User: The target is an acyl-CoA N-acyltransferase from Auriculariales sp. MPI-PUGE-AT-0066, possibly just one domain of it. Where is the site for this nanobody?

Target: MSNLVVRSATLEDLSAIEELRTAAFDESGDSLRVFPGGLTDPEGLQQFLLERIRKNLSGEDPTVSAQIWMVAEDSVTRKLAAVMRYEKFEDVCAKPQVPIIELPFAGPDSARFFNELTATRRELMGSQLHYYVHLLAAHPRFQRRGAARALMSHLFTIANSEDTTIYLESSQVAVPVYKRLGFKEMGRTIPFPCAPGEELGSVVSTIMIKEPES

Starting nanobody: QVQLVESGGGLVQAGDSLRVSCAGSGFTSKFKLLGWFRQAPGKEREFVASIKRFGSTYYADSVRGRFTISRDNAESMMYLQMNSLKPEDTAVYYCAAAKYGWGGPPDEDDFDYWGQGTQVTVSS

Folding the sequences together gives this model.
Amino acid sequence: MSNLVVRSATLEDLSAIEELRTAAFDESGDSLRVFPGGLTDPEGLQQFLLERIRKNLSGEDPTVSAQIWMVAEDSVTRKLAAVMRYEKFEDVCAKPQVPIIELPFAGPDSARFFNELTATRRELMGSQLHYYVHLLAAHPRFQRRGAARALMSHLFTIANSEDTTIYLESSQVAVPVYKRLGFKEMGRTIPFPCAPGEELGSVVSTIMIKEPES
Amino acid sequence: QVQLVESGGGLVQAGDSLRVSCAGSGFTSKFKLLGWFRQAPGKEREFVASIKRFGSTYYADSVRGRFTISRDNAESMMYLQMNSLKPEDTAVYYCAAAKYGWGGPPDEDDFDYWGQGTQVTVSS
Repeated sequence: MSNLVVRSATLEDLSAIEELRTAAFDESGDSLRVFPGGLTDPEGLQQFLLERIRKNLSGEDPTVSAQIWMVAEDSVTRKLAAVMRYEKFEDVCAKPQVPIIELPFAGPDSARFFNELTATRRELMGSQLHYYVHLLAAHPRFQRRGAARALMSHLFTIANSEDTTIYLESSQVAVPVYKRLGFKEMGRTIPFPCAPGEELGSVVSTIMIKEPES
Repeated sequence: QVQLVESGGGLVQAGDSLRVSCAGSGFTSKFKLLGWFRQAPGKEREFVASIKRFGSTYYADSVRGRFTISRDNAESMMYLQMNSLKPEDTAVYYCAAAKYGWGGPPDEDDFDYWGQGTQVTVSS
């Protein structure tokens, strides 16, 4: 039986969230596709990512202050099993898209990827009210224990009560998981950044939505 | 295949210093958390110190200020410098490694790989 407690994240969770995200990124290999600068400066990348999480959780960066962080905590050990970061958008097109030009540690294709994620969501959702899942990750030792499902169930309850669609970009391996949770593919994919020697489009993010249930 | 081998244990006098070492085989530089545990005769194994991949450390209260953990990822080595040794520090010292970190105080169950131990004896 799962002993998971879903709760809001606080600044006290900062180290655990960073460790969890790093563990999940290392398992998938995606960190180095997006941030190849981490090969030569892995400590610098860790500090960069940690500071972004801290600014988000503290609310001191208004560009991310609307993002909600939830964690699934094991009630016995108090270890974090999973984290979800999501945001409600009334109208994703209310403000002009501000293109990302460059990012610390990022590869030459990373800005294109993030800009395309935003442009695609703006095209598909327009002024439609929706929840956007920025991040859903489970610690490798808690995978297949329902931690990600517990976090998504929290969001489903909210989205259903508000009659609101949930939108996300899924990794290839997570598509079947989201389908079992009631998400449907929208027939759109976005090429993920390539590792050296990979062809653009060999790894993709898949656009998926879940409509509210009565 | 991961193999951890401790060395550097021995007999010392109270107040002395001693450094124990842990050599890793395989991909020990990939481990997010390395640690030292110890077990005195007739007691449960207890946490001593841990160090994350980039140098963040955590110490048990009983050794804080006296012991220093360090790691050399390039050489696949971990060290425990033990200063101001007391008879209470007498134990078999085990190195341990974890593939993943958790953020927060380390727990014995966090560690996936263990060495065979090295004896440290502190005489009064």

Reply: It spans helical stretches of the target at Ser15 to Asp26 and Leu39 to Leu50, plus loops at Thr77 to Leu80 and His139 to Phe142. Numbering is sequential along each chain, with no antibody scheme. Every structure and binding effect here is computed, not measured. The starting nanobody is the first baseline, meaning the best design so far. It has no reliable modelled pose, so its contacts are unknown.

User: The first round changes the nanobody's Asp112 to Leu, in CDR3. If built, would it beat the baseline?

Reply: Probably not; it is predicted to fall short. Trading a charge for a hydrophobic group leaves the pose unresolved.

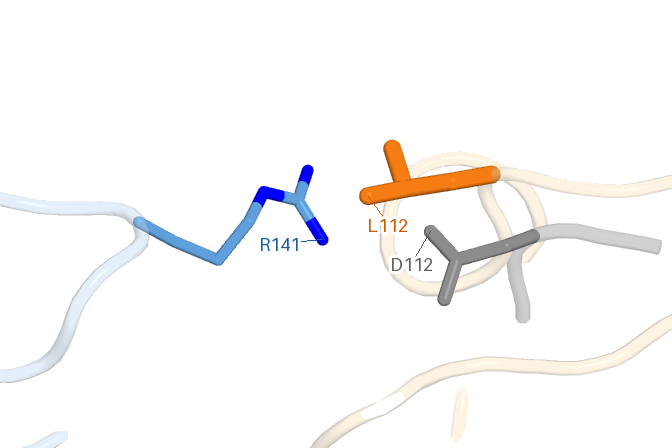
Asp112 to Leu beside target Arg141, with the old side chain gray, the new one orange and target residues blue. Only one of the repeated predictions is pictured each time, with dashes for its possible hydrogen bonds; the text goes by what most predictions agree on, which may be fewer bonds.

User: Up, down or flat: how does Trp102 to Asn, also in CDR3, affect binding?

Reply: Down, in the prediction. Asn is much smaller and more polar, but without a dependable pose the cause is unclear.

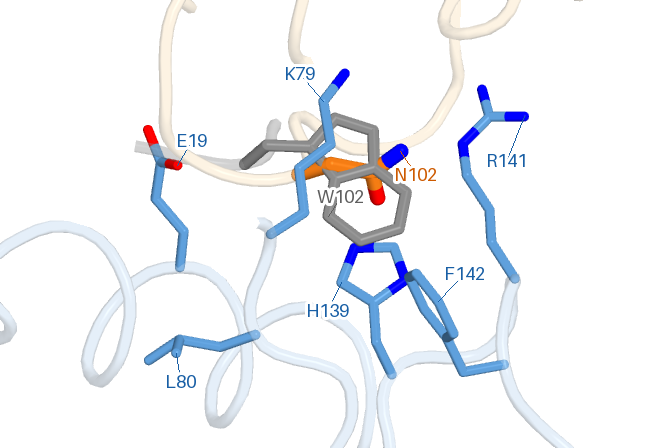
Trp102 to Asn, with target Lys79, His139, Arg141 and Phe142.

User: How does Asp109 to Glu with Asp110 to Arg, both in CDR3, stack up against the baseline?

Reply: It is predicted to be behind, still with no settled pose. One acid lengthens and the other reverses charge, and their effects can't be separated.

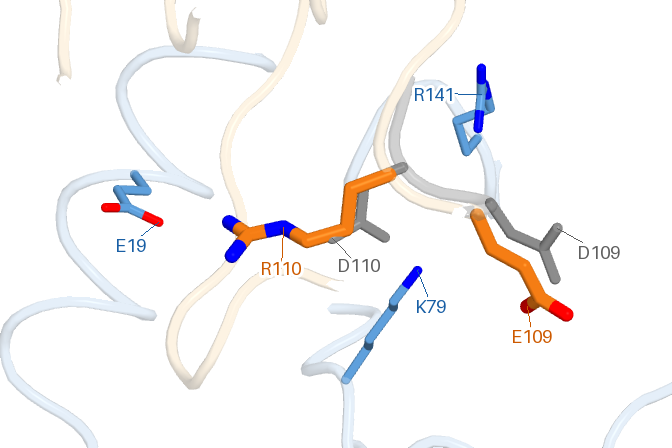
Asp109 to Glu and Asp110 to Arg, with target Glu19, Lys79 and Arg141.

User: Is Trp102 to Phe with Asp110 to Tyr likely to gain or lose affinity?

Reply: It is expected to lose affinity. A smaller ring at 102 and a ring replacing the acid at 110 leave the placement uncertain.

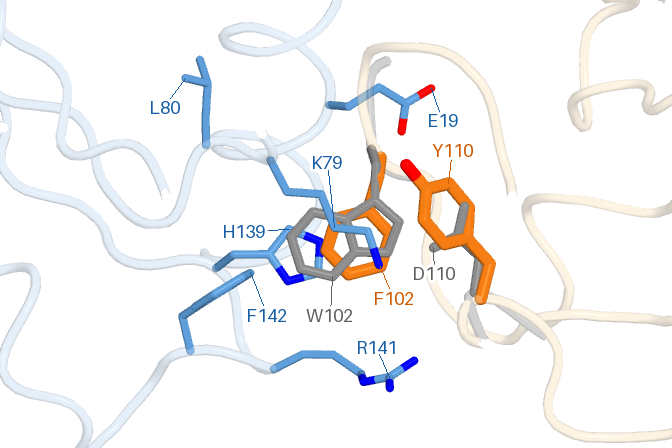
Trp102 to Phe and Asp110 to Tyr, with target Lys79, His139, Arg141 and Phe142.

User: Does Tyr100 to Gln with Asp109 to Tyr, both in CDR3, hold the target more firmly?

Reply: No, less firmly, as modelled. No trustworthy contacts emerge to explain it.

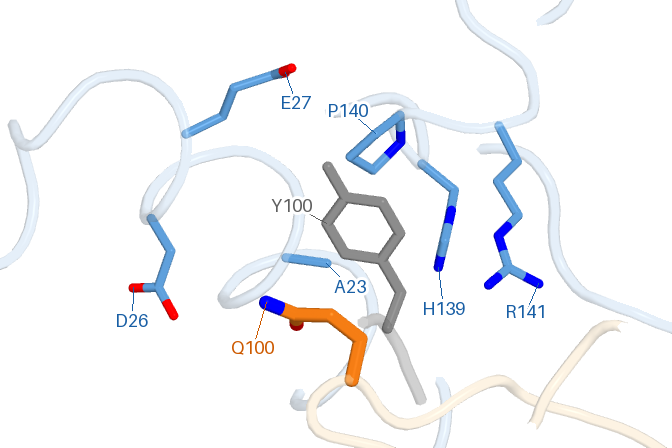
Tyr100 to Gln, with target Ala23, Asp26 and Glu27.

User: Would Asp112 to Tyr beat the baseline?

Reply: Probably not; it is predicted to be weaker, with no clear pose. Leu and Tyr both remove the acid, so its charge may be useful.

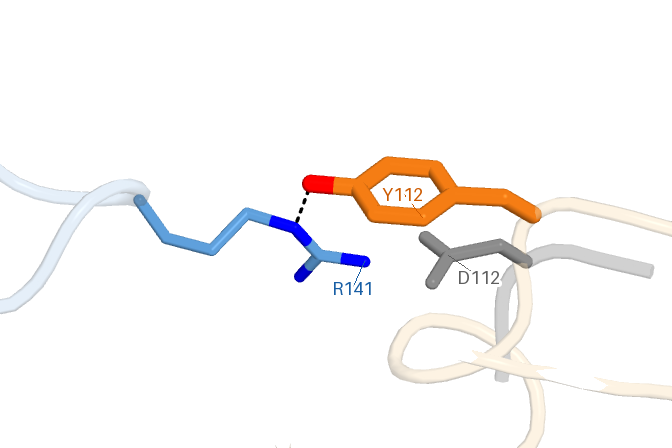
Asp112 to Tyr beside target Arg141.

User: Up, down or flat for Phe54 to Tyr, in CDR2, with Trp102 to Arg?

Reply: Down, by prediction. The pair adds a hydroxyl and a positive charge, and the pose stays undetermined.

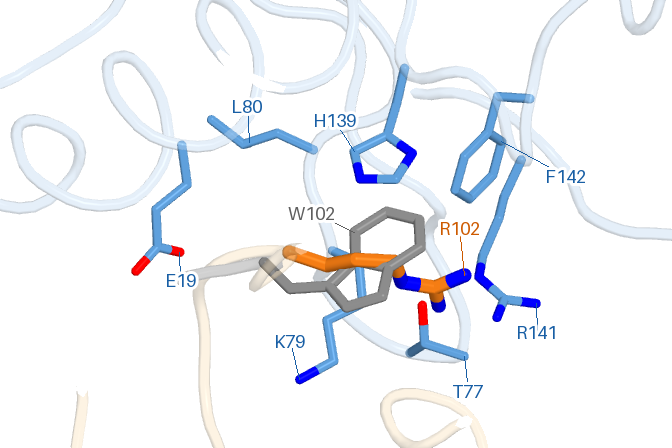
Trp102 to Arg, with target Glu19, Lys79, His139 and Arg141.

User: How does Phe54 to Arg with Trp102 to Asn compare?

Reply: It is computed to trail the baseline, again without a firm pose. Asn102 already trails alone, so this says little about Arg54.

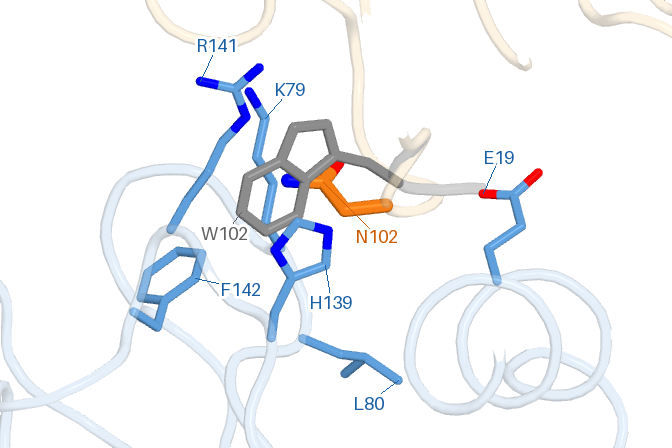
Trp102 to Asn, with target Lys79, Leu80, His139 and Phe142.

User: Is Tyr100 to His likely to gain or lose affinity?

Reply: A loss is predicted, and no pose accounts for it. The baseline is still the starting sequence.

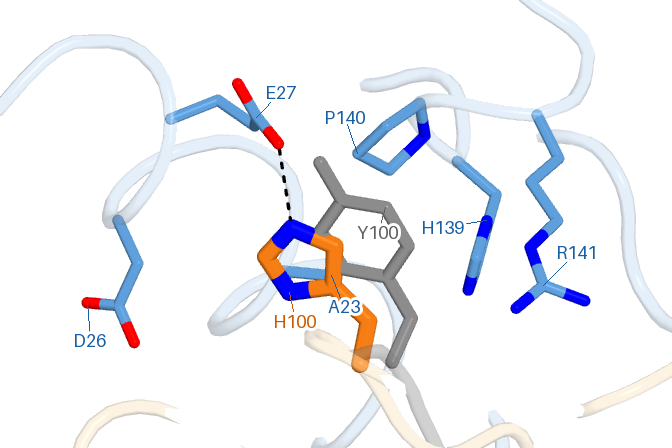
Tyr100 to His, with target Ala23, Asp26 and Glu27.

User: Does Lys32 to Arg, in CDR1, with Pro106 to Val, in CDR3, bind more firmly?

Reply: Yes, more firmly in the prediction, and both enter the baseline. A confident pose appears, with Arg32 forming a salt bridge to target Glu19 and resting against Thr22. Val106 makes no consistent target contact. Arginine's broad, charged tip plausibly suits this acidic helix, but removing proline could also reshape CDR3, so neither substitution gets sole credit.

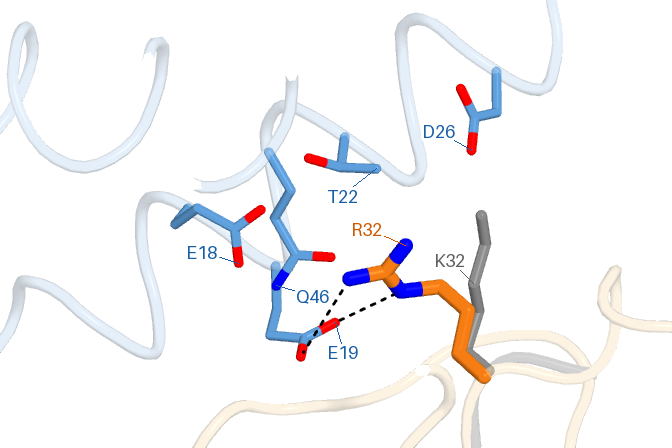
Lys32 to Arg, with target Glu18, Glu19 and Thr22.

User: The next round changes Lys99 to Arg and Gly103 to Ser, in CDR3. Lys99 forms a salt bridge with target Glu27, and Gly103's backbone hydrogen-bonds to target Ser15. Would this beat the baseline?

Reply: Probably not; it is predicted to fall short, and the pose becomes unreliable. Arg keeps the charge, so its shape or the loss of glycine's flexibility may be responsible.

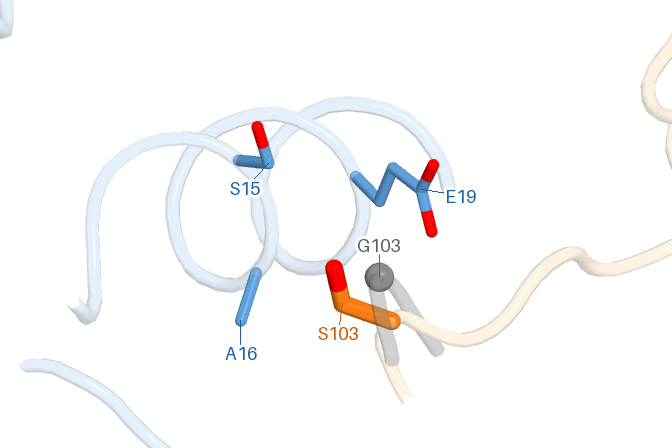
Gly103 to Ser, with target Ser15, Ala16 and Glu19.

User: Up, down or flat for Arg32 to Gly, where Arg32 meets target Glu19 and Thr22?

Reply: Down, as computed, with no dependable pose. Gly can supply neither salt bridge nor side-chain packing. Since Val106 is still present, this suggests that Arg32 itself helps anchor the nanobody.

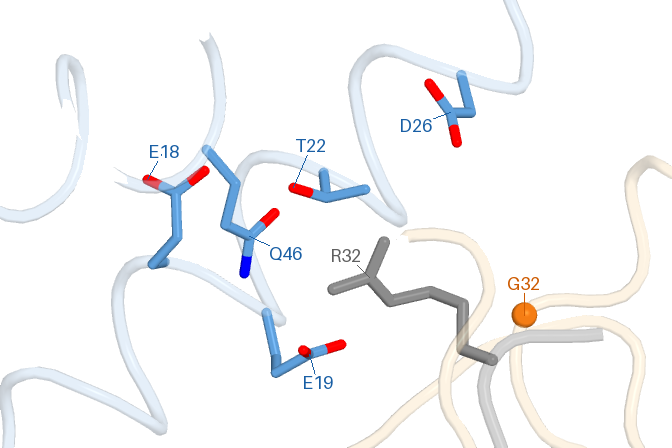
Arg32 to Gly, with target Glu18, Glu19 and Thr22.

User: How does Arg32 to Asn with Gly101 to Lys stack up? Arg32 has those same contacts, and Gly101's backbone, in CDR3, hydrogen-bonds to target His139.

Reply: Far behind, in the prediction, and the pose is lost. Asn is short and neutral, while Lys may crowd a close backbone approach. Either or both could contribute.

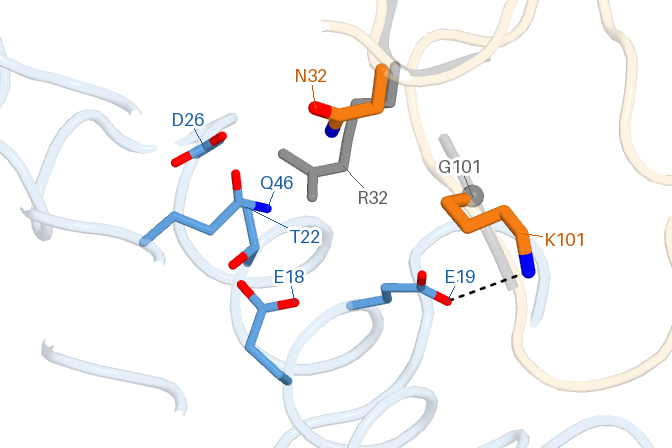
Arg32 to Asn and Gly101 to Lys, with target Glu18, Glu19 and Thr22.

User: Is Trp102 to Ile likely to gain or lose affinity? Trp102 lies against target Lys79, His139, Arg141 and Phe142.

Reply: It is predicted to gain, and becomes the baseline. Ile102 touches only Lys79, but its neighbours engage that target loop: Gly103 gives up Ser15 for a backbone-to-backbone hydrogen bond with Leu80, Pro105 leans on Arg78, and Asp107 forms a salt bridge with Lys79. A compact hydrophobic side chain may let CDR3 settle there. Smaller size alone may not suffice, given Asn, though Asn, Phe and Arg all come from the starting background.

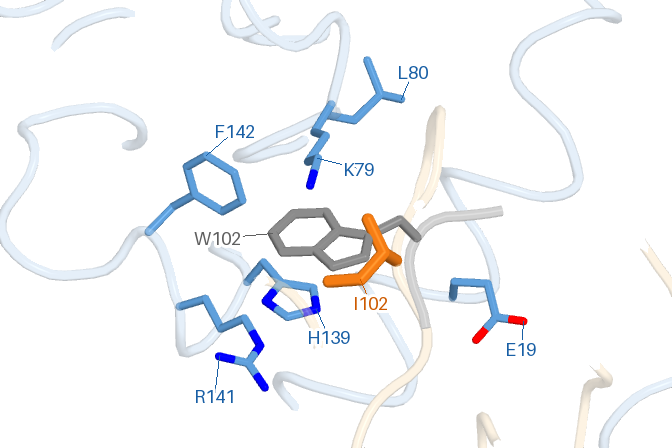
Trp102 to Ile, with target Lys79, Leu80, His139, Arg141 and Phe142.

User: Does Arg32 to Leu with Ala98 to Trp bind more firmly? Arg32 still meets target Glu19 and Thr22, and Ala98, in CDR3, just grazes target Arg141.

Reply: No, far less firmly by prediction, with no settled pose. Leu cannot form the salt bridge, and Trp may be too bulky at the base of CDR3. Their shares are unknown.

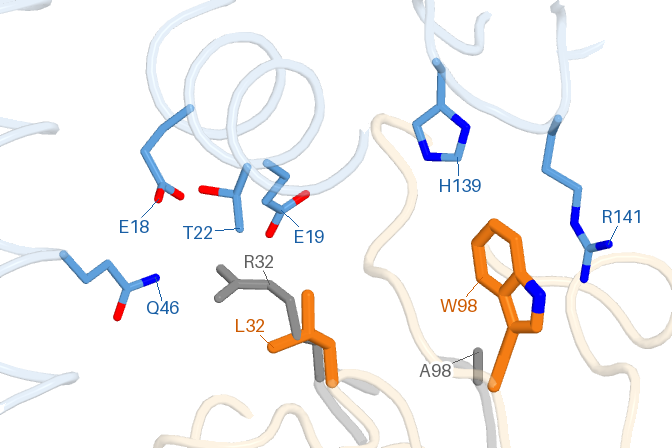
Arg32 to Leu and Ala98 to Trp, with target Glu19, Thr22 and Arg141.

User: Would Asp110 to Tyr alone beat the baseline? Asp110 packs and forms a salt bridge with target Lys79, and its backbone hydrogen-bonds to target Arg141.

Reply: Probably not; it is predicted to fall far short, and the pose is no longer reliable. This basic patch seems to need a small acid, which also fits the earlier paired rounds with Arg or Tyr here.

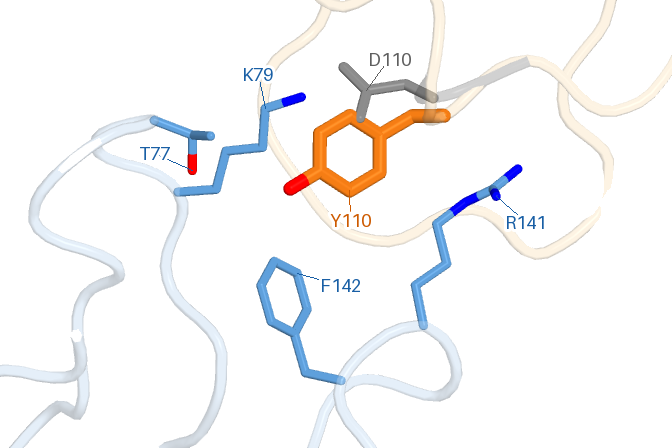
Asp110 to Tyr, laid onto the baseline's pose, with target Lys79 and Arg141.

User: Up, down or flat for Phe54 to Leu? Phe54 rests on target Pro42, Glu43 and Gln46.

Reply: Up, as modelled, and Leu54 is carried forward. It sits against Glu43, Gln46 and Gln47, while the nanobody's Arg53 gains packing with Pro42 and Glu43, and Arg32 with Gln46. Lys52 loses its salt bridge to target Glu19, and Tyr100 its packing against target Glu27. A smaller, branched side chain may seat CDR2 better on this helix.

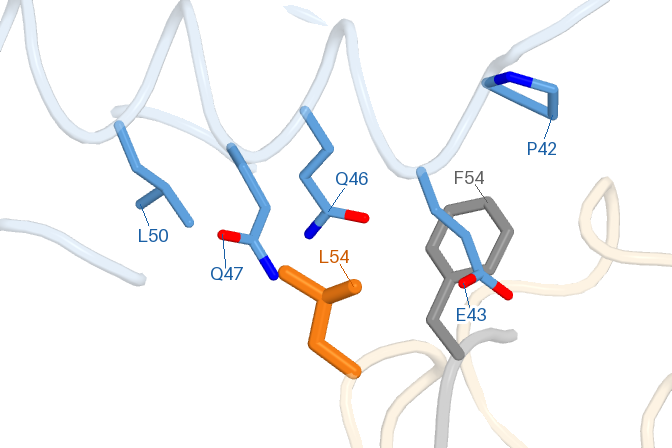
Phe54 to Leu, with target Pro42, Glu43, Gln46 and Gln47.

User: How does Ser29 to Gly, in CDR1, with Gly101 to Ala compare? Ser29 touches target Glu43, and Gly101's backbone now hydrogen-bonds to target Glu19 and His139.

Reply: It is predicted to be far ahead, and both are kept. Gly29 has no lasting target contact. Ala101 retains the backbone bonds and adds packing against Glu19, as does Arg32. Tyr100 gains packing with Thr22 and swaps its hydrogen bond from Glu27 to Asp26. A methyl group may fill a small gap and steady the loop, but Gly29 could contribute too.

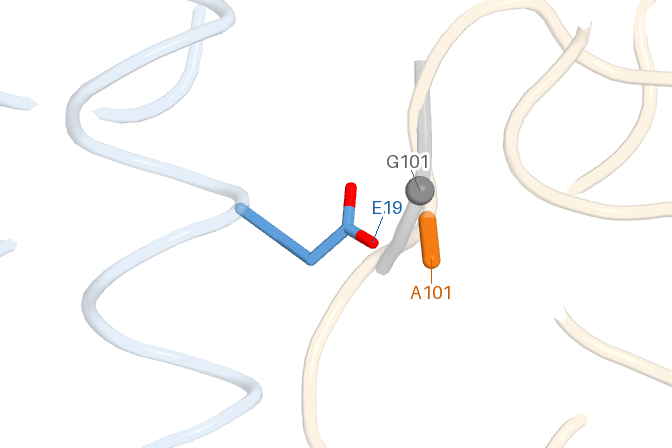
Gly101 to Ala beside target Glu19.

User: Which design is best overall, and what does this target want?

Reply: That last baseline, predicted to bind far better than the start and with a confident interface. It carries Ser29 to Gly, Lys32 to Arg, Phe54 to Leu, Gly101 to Ala, Trp102 to Ile and Pro106 to Val.

Final nanobody: QVQLVESGGGLVQAGDSLRVSCAGSGFTGKFRLLGWFRQAPGKEREFVASIKRLGSTYYADSVRGRFTISRDNAESMMYLQMNSLKPEDTAVYYCAAAKYAIGGPVDEDDFDYWGQGTQVTVSS

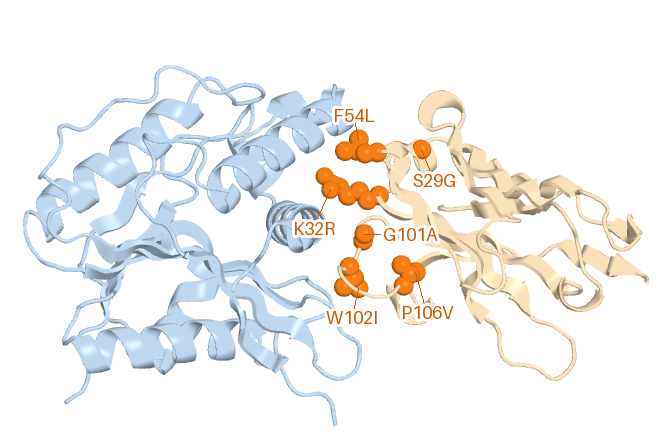
The whole final complex, target pale blue and nanobody pale orange, with side chains that differ from the start as orange spheres.

The predictions favor matching charge on both sides of the site. On the acidic helix, the nanobody's Arg32 forms salt bridges with target Glu18 and Glu19, and Tyr100 lies along Thr22, Ala23 and Asp26. On the basic loops, the nanobody's Asp107 and Asp110 pair with target Lys79, and Asp112 with Arg141.

They also favor modest hydrophobic side chains: Leu54 against target Glu43, Gln46 and Gln47, Ala101 against Glu19, and Ile102 against Lys79, His139 and Arg141. Backbone hydrogen bonds from nanobody positions 101, 103, 105, 109 and 110 help hold CDR3, while Lys52, Arg53 and framework Asn73 add hydrogen bonds to the helices.

They disfavor removing Arg32, replacing Tyr100, losing the acids at 110 or 112, and keeping large rings at 54 and 102. Bulk at 98 or 101 and serine at 103 are also suspect, though each appears only alongside another substitution.